Shaping a nanobody against TonB

An arginine on a short helix stands out at this site on the energy transducer TonB from Rubrivivax gelatinosus, with a strand and several loops nearby. The binder is a nanobody of 125 residues. All structures and outcomes here are computed predictions, and none comes from an experiment.

Target sequence: PVLGVQVDQAEVLHRPALTTSPPAPRSASPTIISARSCAPTREDYPPAAVRAEATGMTRVRFNVDASGRVSGSELVRSAGPSREHKLLDRIAMSKLSQCQFKPGTDEHGNPVGGQATVEYVWNLE

Starting nanobody: QVQLVESGGGSVQAGGSLRLSCAASGRTSSFNSMAWFRQAPGKERENVAVILINTPITYYAESVKGRFTISRDNAKNTVYLQMNSLKPEDTAVYYCAADSVYGFFTTDEEQFDYWGQGTQVTVSS

Co-folded model of the target and the binder:
Amino acid sequence: PVLGVQVDQAEVLHRPALTTSPPAPRSASPTIISARSCAPTREDYPPAAVRAEATGMTRVRFNVDASGRVSGSELVRSAGPSREHKLLDRIAMSKLSQCQFKPGTDEHGNPVGGQATVEYVWNLE
Amino acid sequence: QVQLVESGGGSVQAGGSLRLSCAASGRTSSFNSMAWFRQAPGKERENVAVILINTPITYYAESVKGRFTISRDNAKNTVYLQMNSLKPEDTAVYYCAADSVYGFFTTDEEQFDYWGQGTQVTVSS
Repeated sequence: PVLGVQVDQAEVLHRPALTTSPPAPRSASPTIISARSCAPTREDYPPAAVRAEATGMTRVRFNVDASGRVSGSELVRSAGPSREHKLLDRIAMSKLSQCQFKPGTDEHGNPVGGQATVEYVWNLE
Repeated sequence: QVQLVESGGGSVQAGGSLRLSCAASGRTSSFNSMAWFRQAPGKERENVAVILINTPITYYAESVKGRFTISRDNAKNTVYLQMNSLKPEDTAVYYCAADSVYGFFTTDEEQFDYWGQGTQVTVSS
């Protein structure tokens, strides 16, 4: 007999498991979709920076809106101290700001604005 | 017709060491970076380490920092992952990957164009 039992009851009210959910949900930050189409190329390396042998890493923090578009930027780390390094930074920021991003998400998976950090290494090899 | 072939996986007791190798063949001159990723049962694949091919820049996931070392031998077109002080949590299939976007630094698996077949690492307590 199937009485009672059932406890498939396991199913009873289990659906409101939300009442037992952990309190600290997680969200996701924006991520770049494809750097190949927007990152600087070797042709973007300015001749003045090549002559000065300026190399280094540019780190940029972008504000990315809910549609995945860049809405602002901030240089977090310069490639170096010289004018030529600052030129490299500007090129990296300009080119990388054109990239498409997957927008950030809230704990329910809805797209929201967020911040993404992108790093670009200028090297002469 | 790029190929990446991992080797060096196996079983080891906690606290032990293993060295993974990733031999690259084909048109590898355009590689920008190579990386190790891992996927434990039931979990999403995650980056472990990245090395840029033409600069001395490396990156490590926080969970392996201080225990794992990525390195390369350009003459053999091979990248290594030295894994020391192994823990049961390091048990996973380890994958080698490569990307060709000049200058771009990333740990995002979607940016890597080339992948090996994976090698199993099992760490017993």

Numbering runs sequentially along each chain and follows no antibody scheme. The arginine is target R36. The nanobody's CDR3 loop lies against it and hydrogen-bonds to the target strand at E119 to V121, while CDR2 sits near target V121 to E125. Every mutation is in the nanobody and is judged against the working design, the best so far.

1. What does V101G/Y102Q/G103R do to CDR3? V101 packs against target A35 and R36. Y102 rests on target T41 and R42 and hydrogen-bonds to Y120 and N123, while G103 pairs its backbone with target V121. Result: The calculation strongly disfavors the design and finds no reliable pose. Lost packing or crowding by the arginine could be responsible.

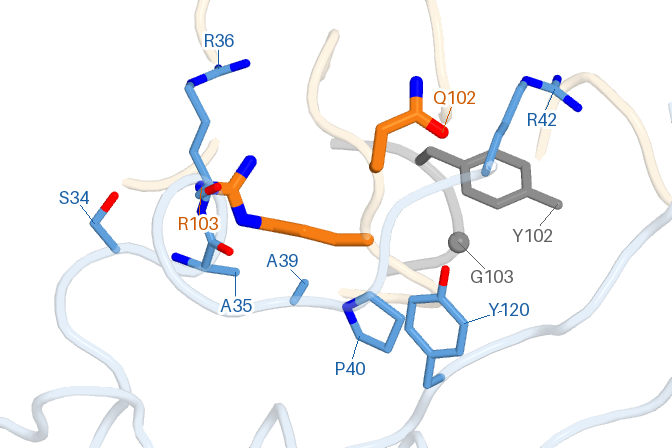
Y102Q and G103R laid onto the earlier pose near target R36, R42 and Y120, with old side chains gray, new ones orange and target residues blue. Each close-up shows one of several predicted models, with close polar atoms joined by dashes; the text goes by what most predictions agree on, which may be fewer bonds.

2. How does V101D/G103T/F104Y fare? V101 and G103 hold the same contacts, and F104 lies against target I32 and A35. Result: It comes out far behind in the prediction, with no trustworthy placement. A charge at a packing position or a branched residue beside the strand may fit poorly, though the three mutations cannot be separated.

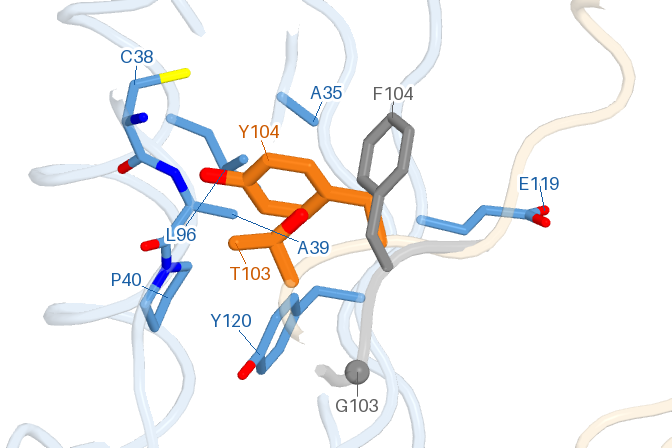
F104Y and G103T laid onto the earlier pose near target A35, E119 and Y120.

3. What follows from Y59N/S100I/Y102F? Y59 in CDR2 has no lasting target contact, S100 hydrogen-bonds to target R36, and Y102 sits on target T41 and R42. Result: The calculation favors this combination, which becomes the working design. In a shifted pose, I100 packs against R36, and N59 stays off the target. F102 keeps its backbone bond to Y120, loses the bond to N123 and adds packing on target Y45. Binder F105 gains target M57, while binder Q111 loses its bond to target I33. Broader nonpolar contact plausibly outweighs the lost hydrogen bonds, but no one mutation can be credited.

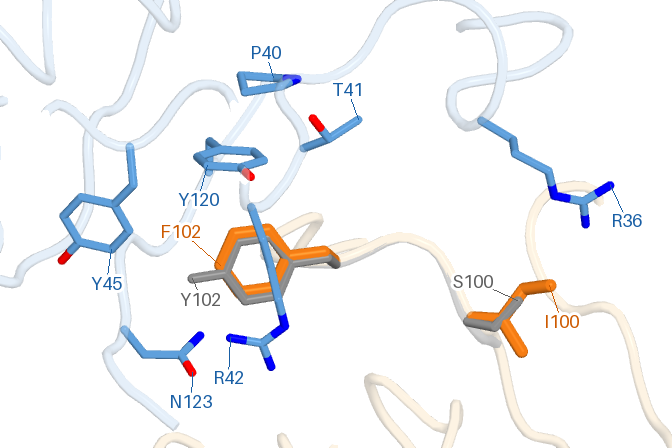
Y102F and S100I near target R36, R42 and Y45, with the old binder laid onto the new pose.

4. What happens with T55R/I100V/F104G? T55 in CDR2 now has no steady partner, I100 leans on target R36, and F104 covers target I32, A35 and V118. Result: The set is predicted to be very harmful, and no dependable pose emerges. Removing the whole side chain at 104 may leave a gap, although the other mutations could contribute.

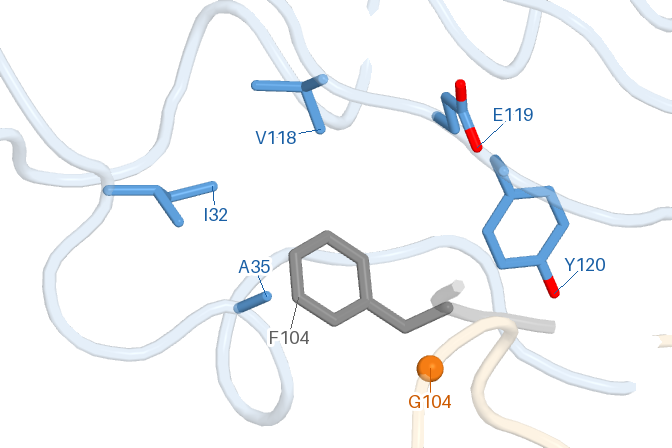
F104G beside target I32, A35 and V118.

5. What does F105L do alone? The ring of F105 spans target M57, E119 and V121, and its backbone pairs with E119. Result: The design falls far behind in the prediction. The pose moves, and leucine keeps V121 and the backbone pairing but loses packing on M57 and E119. New contacts with target L3 and G4, and a restored bond from binder Q111 to target I33, apparently cannot replace the broad ring.

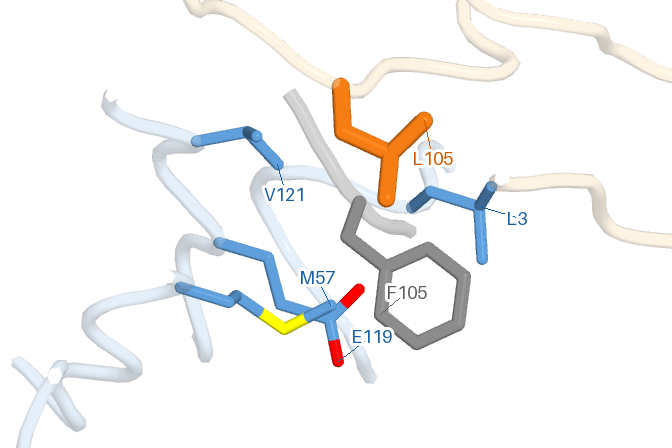
F105L among target L3, M57, E119 and V121.

6. How about F112Y, which adds a hydroxyl to a CDR3 residue that has no steady target contact? Result: It is heavily disfavored by the calculation. The tyrosine makes no lasting contact either, yet the pose shifts. The contacts do not explain this, though F112 may help support the loop's shape.

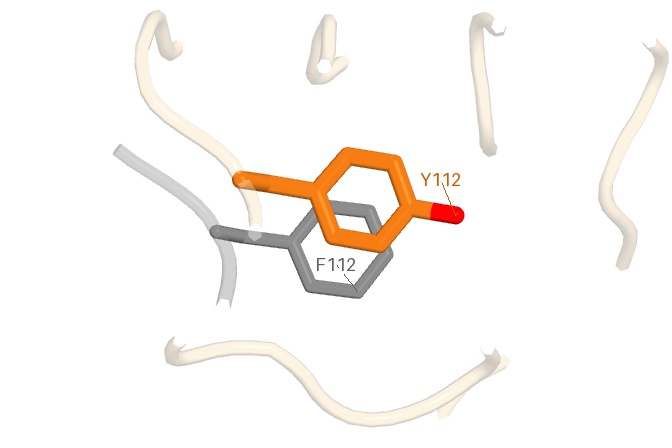
F112Y, with no target residue close enough to be drawn.

7. How does F105I, a branched aliphatic side chain in place of the ring on target M57, E119 and V121, compare? Result: The prediction puts it far behind. In a shifted pose, isoleucine keeps E119 and V121, and binder Q111 regains target I33, but M57 is lost. Both aliphatic replacements miss that methionine, suggesting that the ring's reach matters.

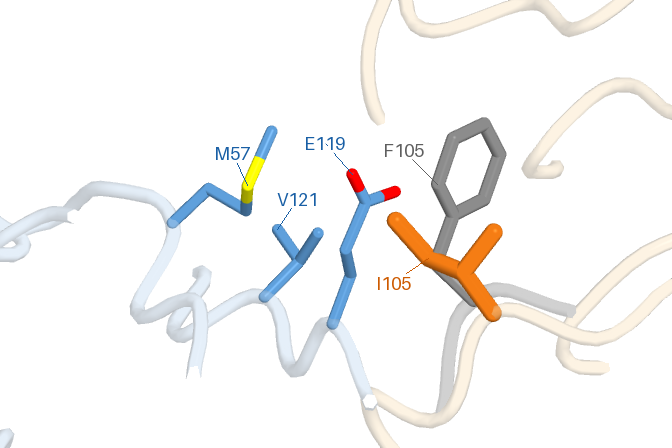
F105I beside target M57, E119 and V121.

8. What comes of D113S, which removes a CDR3 charge that only grazes target R36 in this pose? Result: It is predicted to be harmless but no real help, so the working design stays. The pose shifts, serine touches target L13, and binder R45 comes near the like-charged target R15. Small gains and losses may cancel.

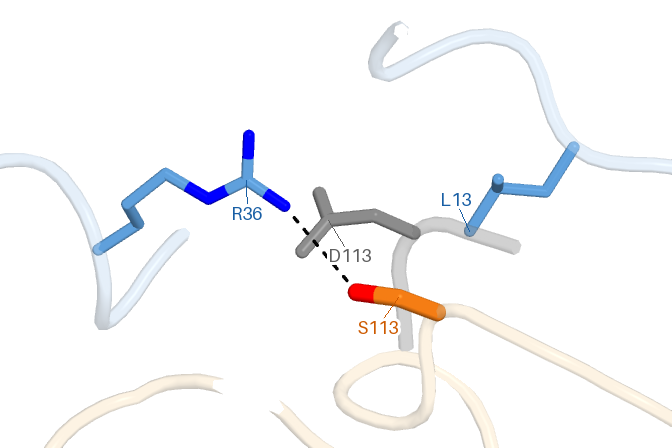
D113S near target L13 and R36.

9. What is the effect of N54G/E109P? N54 in CDR2 brushes target R42, N123 and E125, while E109 in CDR3 has no regular partner. Result: The pair comes out ahead in the prediction and is carried forward. The pose shifts, G54 only skims E125, and P109 stays clear of the target. Contacts offer no clear explanation, but glycine may ease a turn or proline may stiffen CDR3.

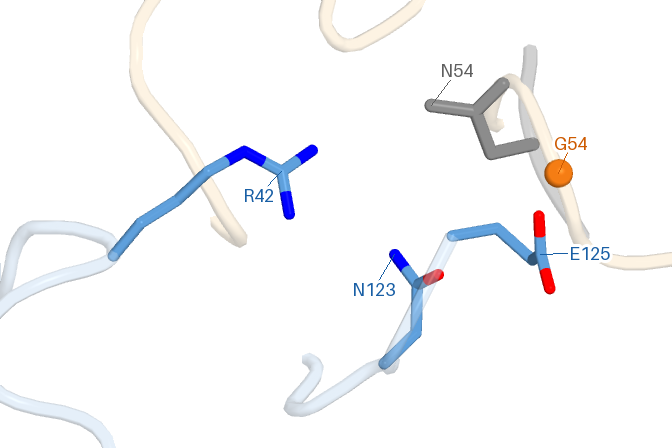
N54G near target R42, N123 and E125.

10. What do the three aromatic residues of L52F/G54Y/V101F bring? L52 in CDR2 packs against target V121, G54 skims target E125, and V101 sits on target A35 and R36. Result: The calculation strongly disfavors them and cannot place the binder reliably. One or more rings may be too large for the space.

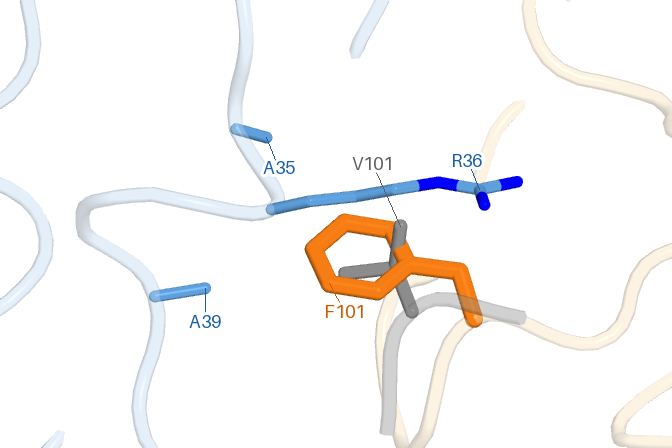
V101F beside target A35, R36 and A39.

11. How does N32W/P56D/V101F turn out? N32 in CDR1 and P56 in CDR2 have no steady contacts, while V101 meets target A35 and R36. Result: This is predicted to be very harmful, with no credible pose. V101F is shared with the previous design, which hints at crowding against the helix without proving it.

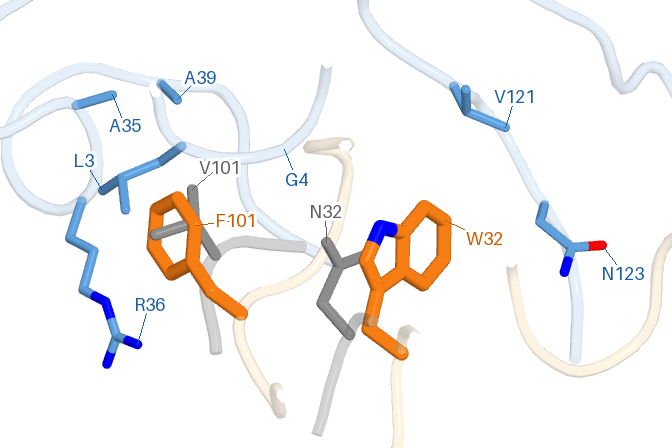
V101F and N32W near target A35, R36, V121 and N123.

12. What about L52I/V101D? L52 contacts target V121, and V101 lies against target A35 and R36. Result: The pair lands far behind in the prediction and yields no reliable pose. Aspartate might seem a natural partner for arginine, but this position probably needs compact nonpolar packing. L52I may share the blame.

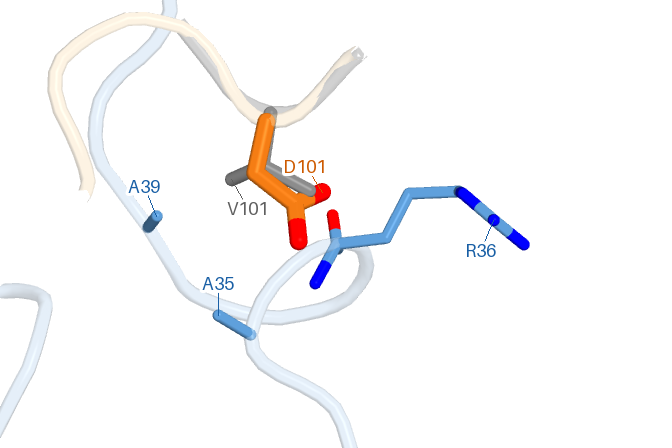
V101D laid onto the earlier pose near target A35, R36 and A39.

13. Where does F102L/F105Y/D113N lead? F102 packs on target T41, R42 and Y45, F105 covers target M57, E119 and V121, and D113 now forms a salt bridge with target R36. Result: The design is strongly disfavored by the calculation, and its placement is uncertain. The mutations look conservative, but together they remove a ring, add a hydroxyl and neutralize a charge, any of which could matter.

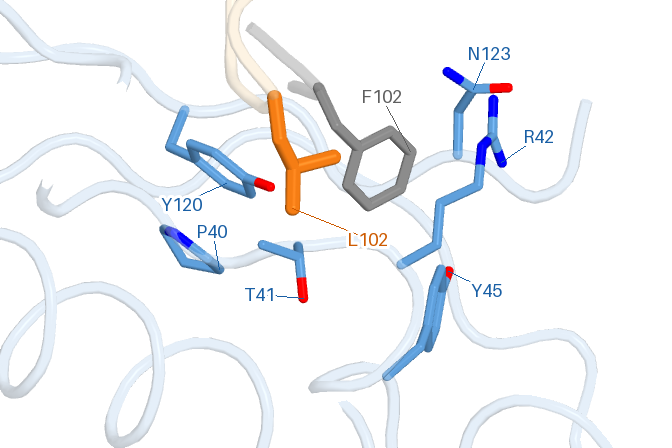
F102L laid onto the earlier pose near target T41, R42 and Y45.

14. What does F104L do to the position that touches target I32, A35 and V118? Result: It is predicted to be helpful and joins the working design. Leucine retains only A35, so added contact is not the explanation. A medium-sized nonpolar side chain may let the loop settle more easily while still filling space that glycine would leave empty.

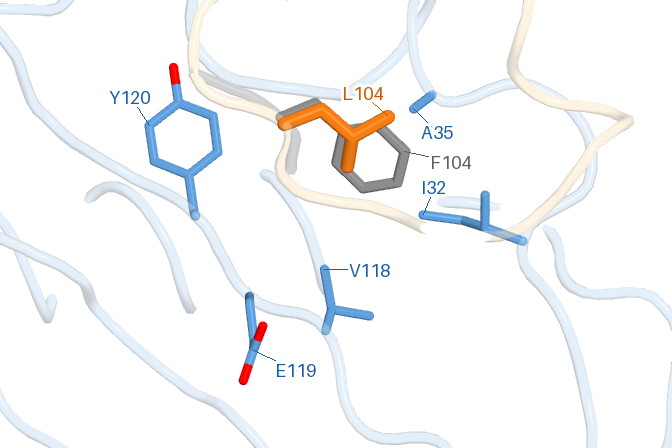
F104L beside target I32, A35 and V118.

15. What happens when G54H/G103L gives side chains to two glycines? G54 lightly touches target N123 and E125, and G103 pairs its backbone with target V121. Result: The design comes out far behind in the prediction, without a dependable pose. As with arginine and threonine at 103, a side chain may obstruct the approach to the strand, though each was tried alongside other mutations.

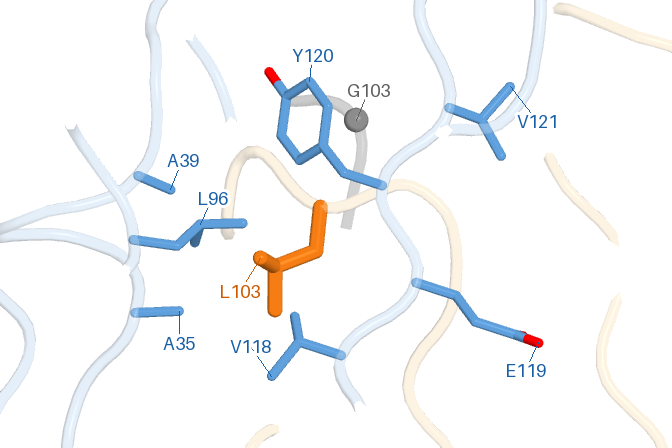
G103L laid onto the earlier pose near target A35, Y120 and V121.

16. How does I57T/I100Y/Q111G perform? I57 in CDR2 packs against target V121, I100 against target R36, and Q111 hydrogen-bonds to the backbone of target I32 and A35. Result: The calculation disfavors it by a wide margin. T57 and G111 lose steady contact, and Y100 hardly reaches R36. Binder D108 picks up target T31, and binder E110 forms a salt bridge with target K102, but these gains seem insufficient.

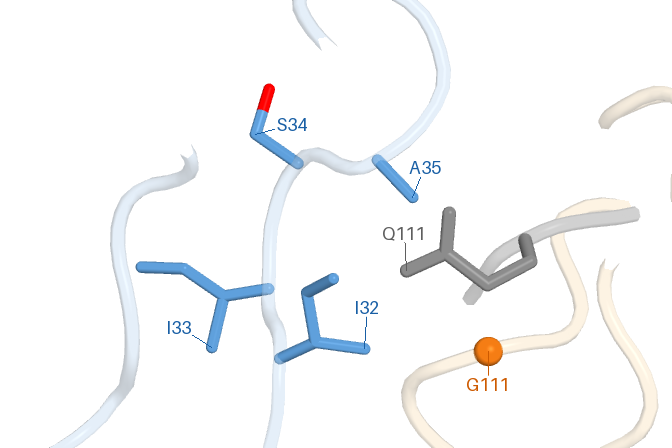
Q111G beside target I32, I33, S34 and A35.

17. What does I57N/F102D/D113Y change? I57 rests on target V121, F102 on target T41, R42 and Y45, and D113 pairs with the charge of target R36. Result: The combination is predicted to be very harmful. In a shifted pose, D102 keeps only the backbone bond to target Y120. N57 grazes target M57 and V121, and Y113 merely brushes R36 and nearby residues. Losing both packing and the salt bridge probably accounts for the drop.

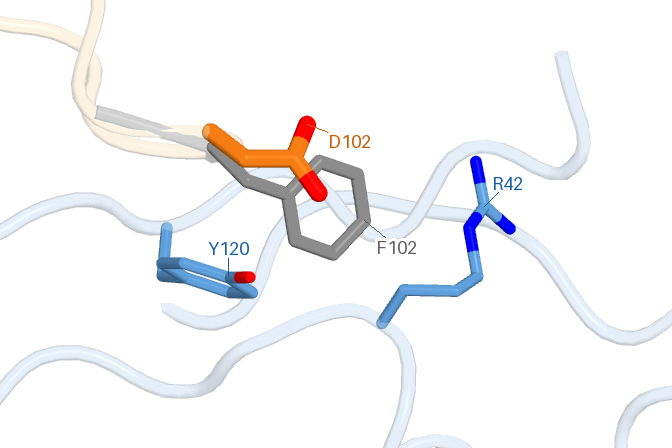
F102D near target R42 and Y120, with the old binder laid onto the new pose.

The best overall is design 14, carrying N54G/Y59N/S100I/Y102F/F104L/E109P. It comes out far ahead of the starting nanobody in the prediction, with a confidently modelled interface.

Final nanobody: QVQLVESGGGSVQAGGSLRLSCAASGRTSSFNSMAWFRQAPGKERENVAVILIGTPITNYAESVKGRFTISRDNAKNTVYLQMNSLKPEDTAVYYCAADIVFGLFTTDPEQFDYWGQGTQVTVSS

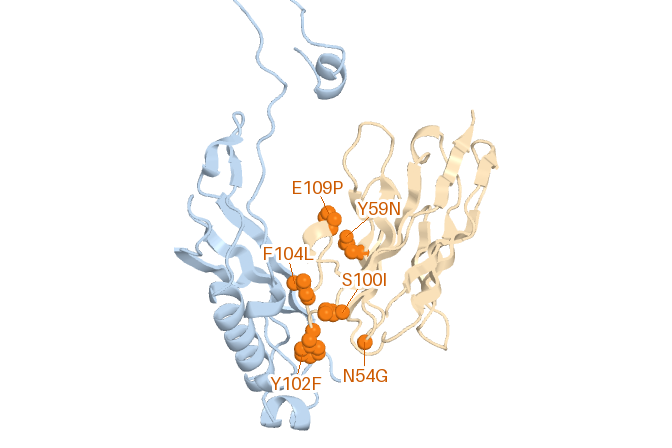
The whole final complex, with the target pale blue, the binder pale orange and side chains that differ from the start as orange spheres.

Against this target, the predictions favor a largely nonpolar CDR3 whose backbone bonds to the strand at E119 to V121. Binder I100 and V101 pack against target R36, F102 covers target T41, R42 and Y45, and G103 lies close to the strand. Single mutations give the clearest guidance: leucine over phenylalanine at 104, phenylalanine over leucine or isoleucine at 105, and phenylalanine over tyrosine at 112, even though 112 makes no steady contact.

Around this core, the favored design keeps aliphatic L52 and I57 on target V121 and Q111 bonded to the target backbone. Binder D113 pairs with target R36, although serine is tolerated there in an earlier design. On the less certain evidence of combined mutations, the predictions argue against bulk, charge or glycine at 101, loss of the ring at 102, a side chain at 103, glycine at 104 and polar residues at 57.